Researcher: The target is flagellar assembly factor FliW from Brockia lithotrophica: MHAWLGTYEFPHGLPGFPGSTRWRLEFLEAPFFLLVAEEDERIALPLVAPELVVNPYRLHVSPETWAYAFGDPPRPEDVLVLAVVAVRDSVAASTVNLLAPIVFDVRRRRAAQILQESGEYPLRAPLFREGDGRARPRAQGR

The starting nanobody, numbered sequentially, is: EVQLVESGGGVVQPGGSLRLSCVASRISDDLYIVAWYRQTPGNQRDWLATILIDGTQYYADSVKGRFTVSRDNAKNTVYLQMNSLRPEDTALYYCRDVLRHYWGQGTLVTVSS

The two are predicted to dock like this:
């Protein structure tokens, strides 16, 4: 059981969901979690730990961004970082948003989607490795 | 449309073993992420194990050490090996295509003397 599951306040909401400031973090099945809008449970975002696709994954966030999102920055031991999965019609092409992860302060029960200031993390990182499927896309120059 | 078909269920004595299989009805559709669940009457489905296409495995604490998920990518088949079965493992077992949200119809496992 994960003690950090449950409801979080998103004081600035999530992009694309104006007015949705209360979201519930649920376990779905490993390695996935689900972020469900309390106002409309049909609105749900699949999340994974970004370390699934890139390890290590490091937050590079300015003090100004921390202050806007959280006021006082969360303590490092209270931080949980998850990334939104974009599932595609071709499942092999599904991606993880490493550029803008969701940061949860598990003690204060506040969260925000935070733009990474590192240049190394893409908005659409492949969820699956090249060659995982039998009919996979050709490798692009990465 | 992709459908999942579970097989391998049956009646087994306590301490016995069974291997369940999960196949896509269309062999051409790769199973990228497959999860196993079980359900008893009147209860919600319980997650048991997940396997990714690269072979990475995850287990619920309730079955860790007794159940093993595996896959044969050449056959596009996922397996659940269940060992040391107990009467409380009696349930309808489902596989799920996690990203496509497809469920199979289930295969019944009964553990009794």

Modeller: All structures and binding effects discussed here are computed, and none is measured.

Researcher: The first trial is p.Ile33Phe in the binder's CDR1, where isoleucine rests against the target's Phe32 and Phe128. How does it fare?

Modeller: It ranks far lower than the start, with no reliable pose. The space beside those target rings may be too tight for a third.

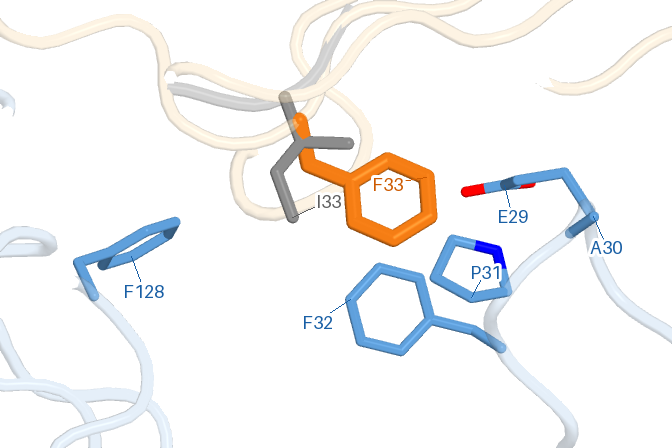
Close-up of p.Ile33Phe overlaid on the earlier pose near target Phe32 and Phe128, with the old side chain gray, the new orange and target residues blue. In every panel, a dashed line is a polar contact in that particular model; some don't hold up in repeat predictions, and the text doesn't count them.

Researcher: In CDR2, Ile53 touches the target's Phe128, Asp132 and Gly133. What about p.Ile53Tyr?

Modeller: Predicted binding is greatly reduced, and the binder cannot be placed with confidence. This spot probably suits a compact nonpolar group better than a long phenol.

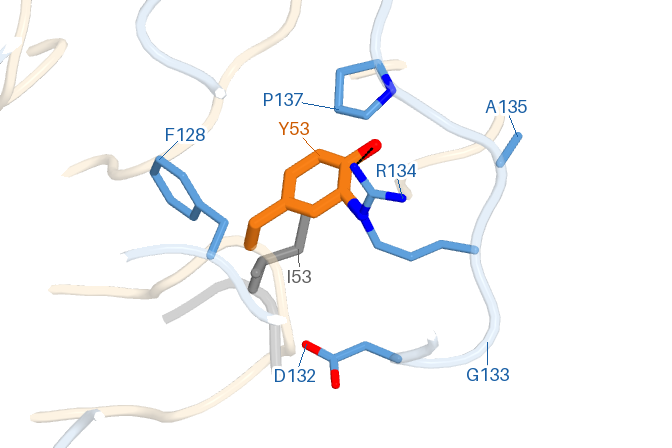
Close-up of p.Ile53Tyr with target Phe128, Asp132 and Gly133.

Researcher: Arg96 in CDR3 forms a salt bridge with the target's Glu29. What does p.Arg96Lys do?

Modeller: It ranks higher and becomes the running best. Lysine keeps the bridge, while the binder's Leu52 loosens from target Pro31. The contacts don't explain the gain, though a compact amine may fit better than arginine's broad guanidinium.

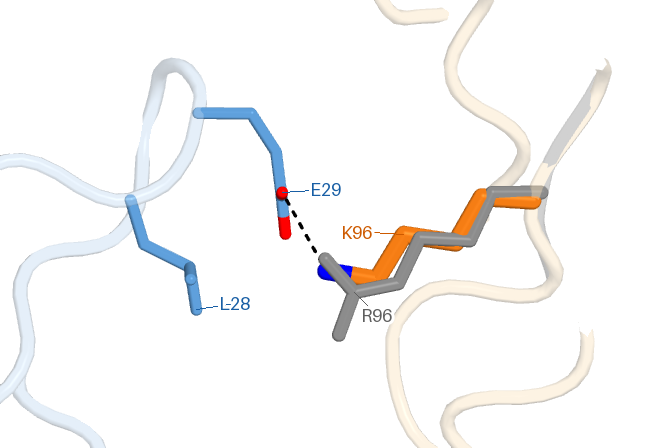
Close-up of p.Arg96Lys with target Leu28 and Glu29.

Researcher: The binder's Leu52, in CDR2, now only grazes Pro31 and the target's own Leu52. And with p.Leu52Phe?

Modeller: The predicted effect is positive, so this edit joins Lys96 in the running best. The ring lies against target Pro31, Phe32 and Leu52, apparently filling a hydrophobic patch that leucine could hardly reach.

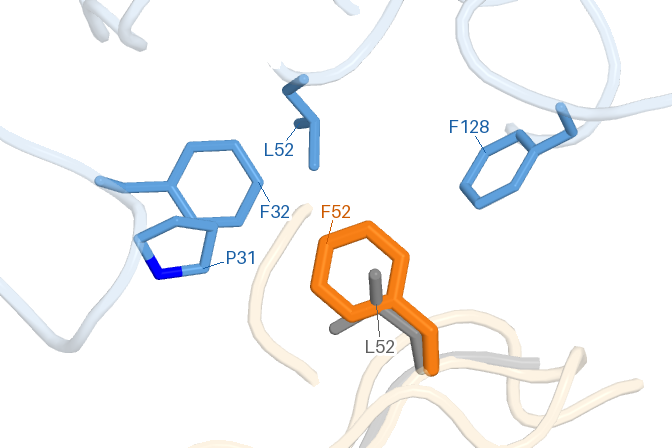
Close-up of p.Leu52Phe with target Pro31, Phe32 and Leu52.

Researcher: How about p.Asp30Arg in CDR1, where the aspartate sits against target Gly133?

Modeller: It is expected to hurt. Arginine keeps that contact and adds a hydrogen bond to the Gly133 backbone. Reversing the charge near the target's Arg134 and Arg136 may cost more than the bond returns.

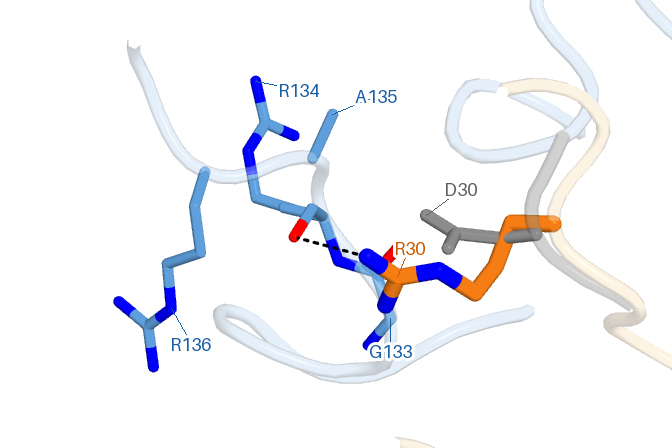
Close-up of p.Asp30Arg with target Gly133, Arg134 and Arg136.

Researcher: Val98 in CDR3 leans on the target's Glu29 and Phe32. What comes of p.Val98Ile?

Modeller: The predicted effect is strongly negative, and no dependable pose emerges. Isoleucine is only one carbon larger, which suggests valine already fills the available room.

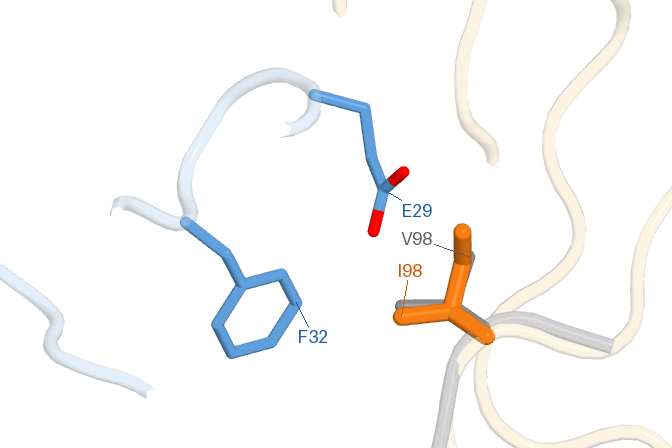
Close-up of p.Val98Ile overlaid on the earlier pose, with target Glu29 and Phe32.

Researcher: Ile27 in CDR1 has no consistent contact with the target. What happens with p.Ile27Glu?

Modeller: Predicted binding is essentially unchanged, and the running best keeps Ile27. The glutamate gains a backbone hydrogen bond with target Arg136, but such a peripheral, probably exposed bond may add little.

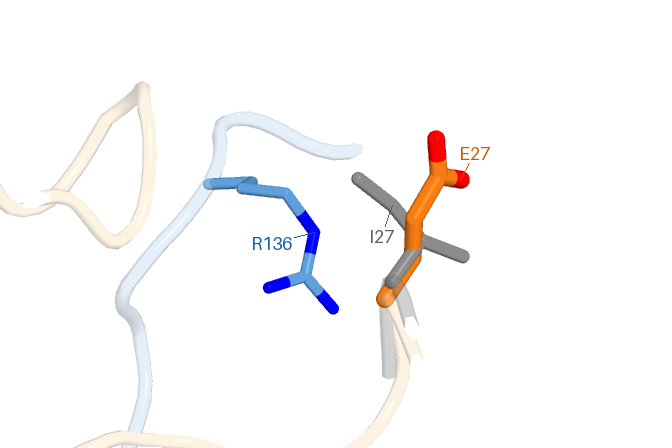
Close-up of p.Ile27Glu with target Arg136.

Researcher: Back to the binder's Ile33, against target Phe32 and Phe128. What about p.Ile33Lys?

Modeller: This is predicted to be very harmful, leaving no trustworthy pose. Lysine would probably bury a charge in a hydrophobic spot while losing isoleucine's branched shape.

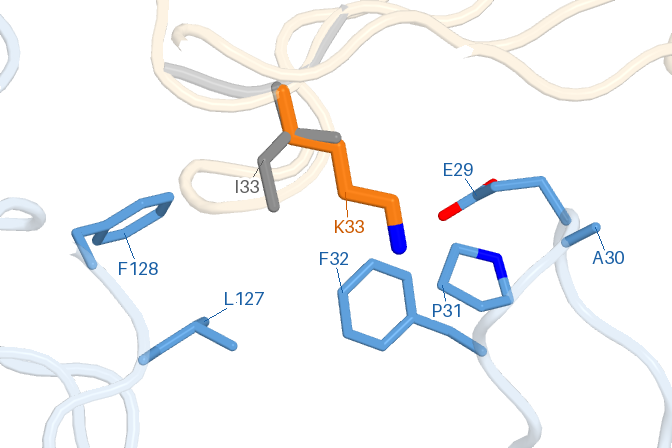
Close-up of p.Ile33Lys overlaid on the earlier pose, with target Phe32 and Phe128.

Researcher: Leu99 in CDR3 nestles against the target's Val87, Val91 and Phe128. How does p.Leu99Pro do?

Modeller: It ranks far lower. The binder adopts a different pose, with Pro99 touching target Trp4, Leu80 and Leu82 and making a backbone-to-backbone hydrogen bond with Val81. Proline lacks leucine's reach and constrains the loop, which may undo the original fit.

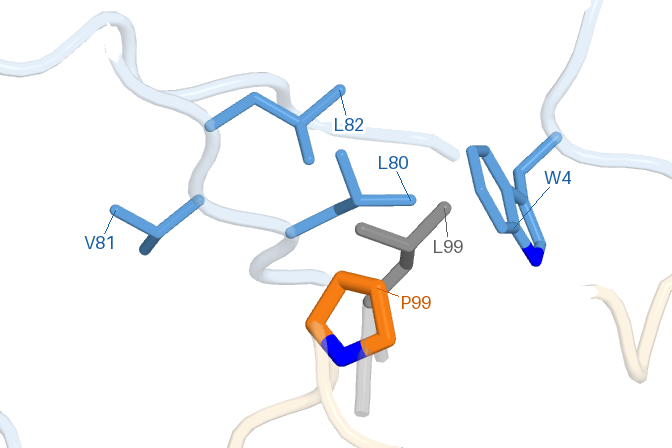
Close-up of p.Leu99Pro, the old binder overlaid on the new pose, with target Trp4, Leu80, Val81 and Leu82.

Researcher: In the running best, Ile53 contacts target Phe128 and Asp132. What follows from p.Ile53Thr?

Modeller: Predicted binding is sharply reduced. Threonine still touches Phe128 but loses Asp132. It is branched like isoleucine, but its hydroxyl probably makes a poor substitute for nonpolar surface here.

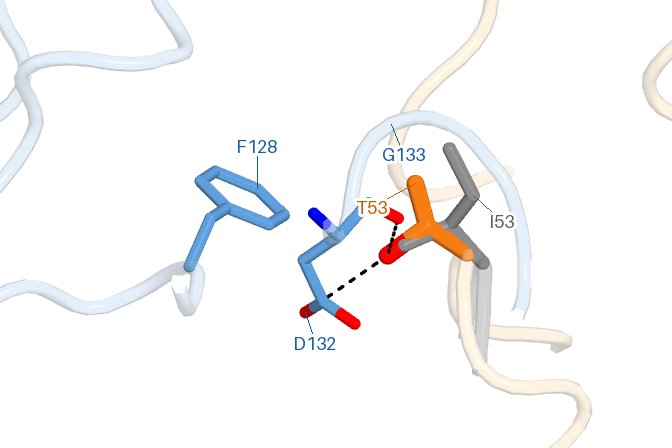
Close-up of p.Ile53Thr with target Phe128 and Asp132.

Researcher: And p.Leu99Ile, replacing the leucine that meets target Val87, Val91 and Phe128?

Modeller: That is expected to hurt badly. Ile99 retains only Val91. Elsewhere, the binder's Ile53 loses target Phe128 and its Ala35 gains Glu29. The two residues are isomers, so shape is the likely cause: isoleucine branches nearer the backbone and seems unable to span the patch.

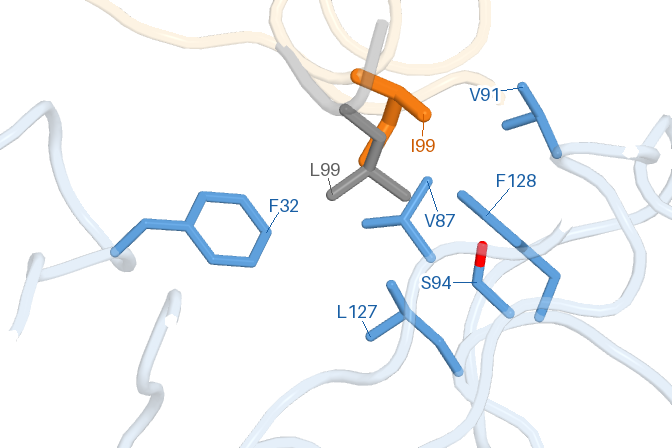
Close-up of p.Leu99Ile with target Val87, Val91 and Phe128.

Researcher: Asp29 in the binder's CDR1 makes no lasting target contact. What does p.Asp29Tyr bring?

Modeller: The design ranks lower. Tyrosine finds no stable partner either. The binder's Ala35 now meets target Glu29, and its Asp54 presses against target Asp132. Those neighbouring aspartates may repel, so the cost could be indirect.

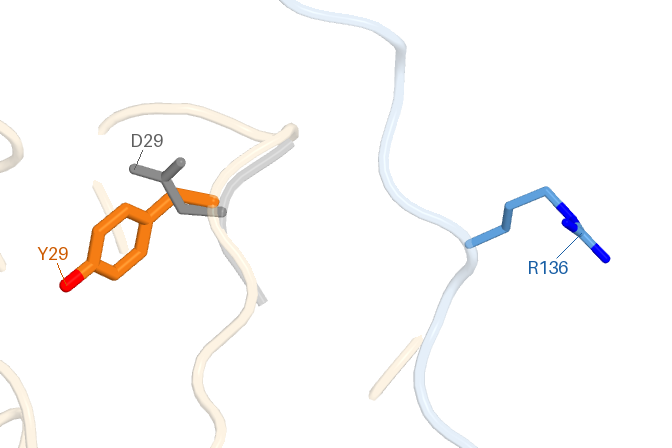
Close-up of p.Asp29Tyr with target Arg136.

Researcher: What about p.Ile53Val, where isoleucine touches target Phe128 and Asp132?

Modeller: It is predicted to be harmless but no real gain, so Ile53 stays. Valine preserves both contacts. Since the similarly sized threonine ranks far lower, nonpolar character seems to matter more than isoleucine's extra carbon.

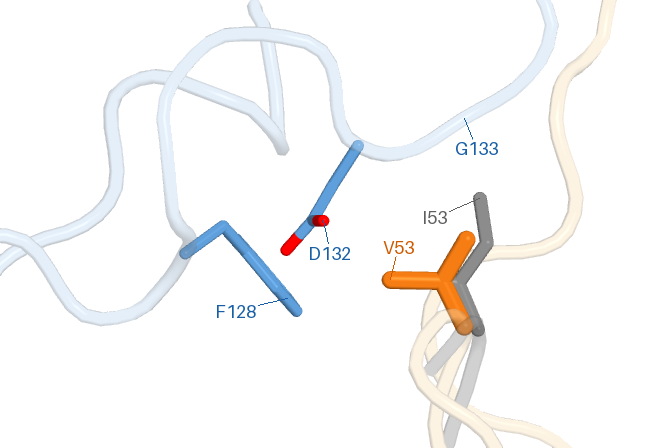
Close-up of p.Ile53Val with target Phe128 and Asp132.

Researcher: How does p.Ile33Tyr fare in isoleucine's place beside target Phe32 and Phe128?

Modeller: The predicted effect is heavily negative, with no credible pose. Alongside phenylalanine and lysine, this suggests the site rejects side chains longer than isoleucine, whether aromatic or charged.

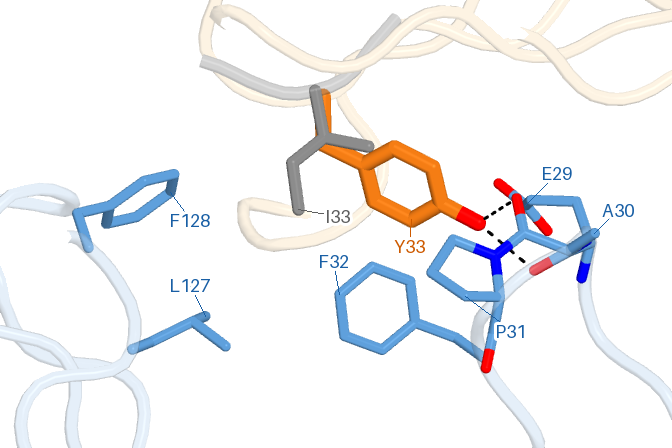
Close-up of p.Ile33Tyr with target Phe32 and Phe128.

Researcher: What happens with p.Leu99Tyr, at leucine's contact with target Val87, Val91 and Phe128?

Modeller: It ranks much lower, and its placement is uncertain. Tyrosine is probably too bulky. With proline and isoleucine also faring poorly, the patch appears to favor leucine's particular shape.

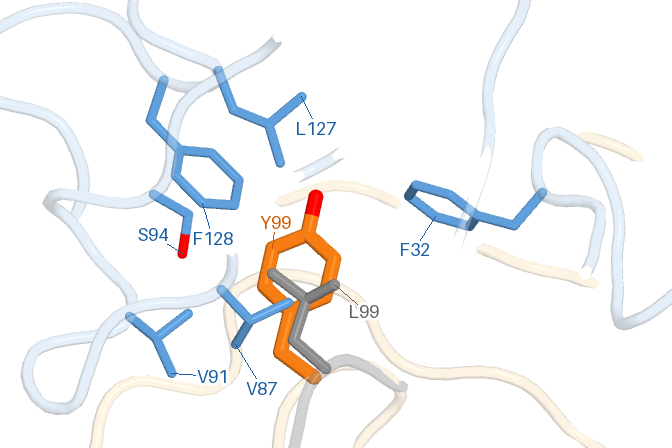
Close-up of p.Leu99Tyr overlaid on the earlier pose, with target Val87, Val91 and Phe128.

Researcher: The binder's Lys96 pairs with target Glu29. What does p.Lys96Arg do, now that Phe52 is present?

Modeller: Predicted binding is reduced, so Lys96 stays. Arginine still forms the salt bridge, and again the contacts don't explain the difference. The preference for lysine holds with either leucine or phenylalanine at binder position 52.

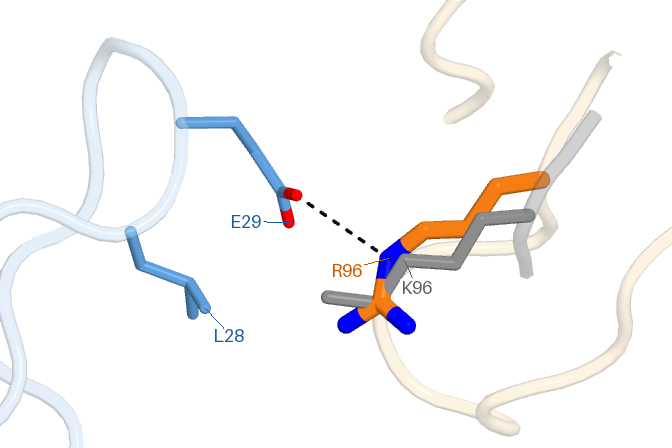
Close-up of p.Lys96Arg with target Leu28 and Glu29.

Researcher: Which design is best overall?

Modeller: The one carrying p.Arg96Lys and p.Leu52Phe, which ranks far higher than the start and has a confidently predicted interface: EVQLVESGGGVVQPGGSLRLSCVASRISDDLYIVAWYRQTPGNQRDWLATIFIDGTQYYADSVKGRFTVSRDNAKNTVYLQMNSLRPEDTALYYCKDVLRHYWGQGTLVTVSS

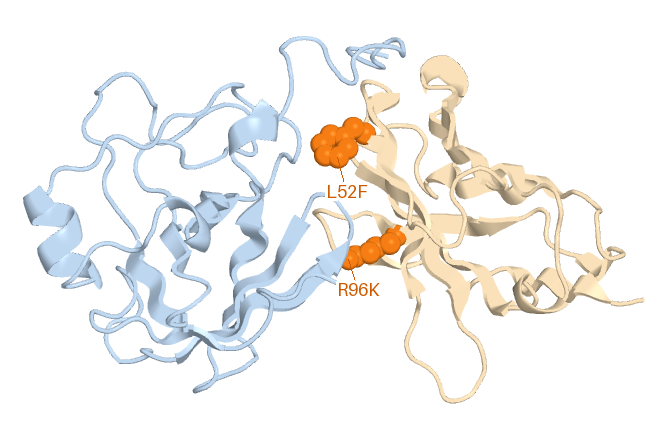
The whole final complex, target pale blue and binder pale orange, with the side chains changed by p.Leu52Phe and p.Arg96Lys as orange spheres.

Researcher: What does this target want from a binder?

Modeller: The predictions favor closely fitted aliphatic side chains around the target's Phe32 and Phe128: isoleucine at binder position 33, isoleucine or valine at 53, valine at 98 and leucine at 99. They favor phenylalanine at 52, covering target Pro31, Phe32 and Leu52, and lysine at 96, pairing with target Glu29. The binder's Tyr32, Tyr37, Trp47, Thr50, Tyr58 and Arg100 also make contacts, but are untested.

The predictions argue against aromatic rings at binder positions 33, 53 and 99, a charge at 33, a hydroxyl at 53, extra bulk at 98, and proline or isoleucine at 99. At the rim, they favor keeping the binder's Asp29 and Asp30, and an added hydrogen bond there is no assurance of better predicted binding.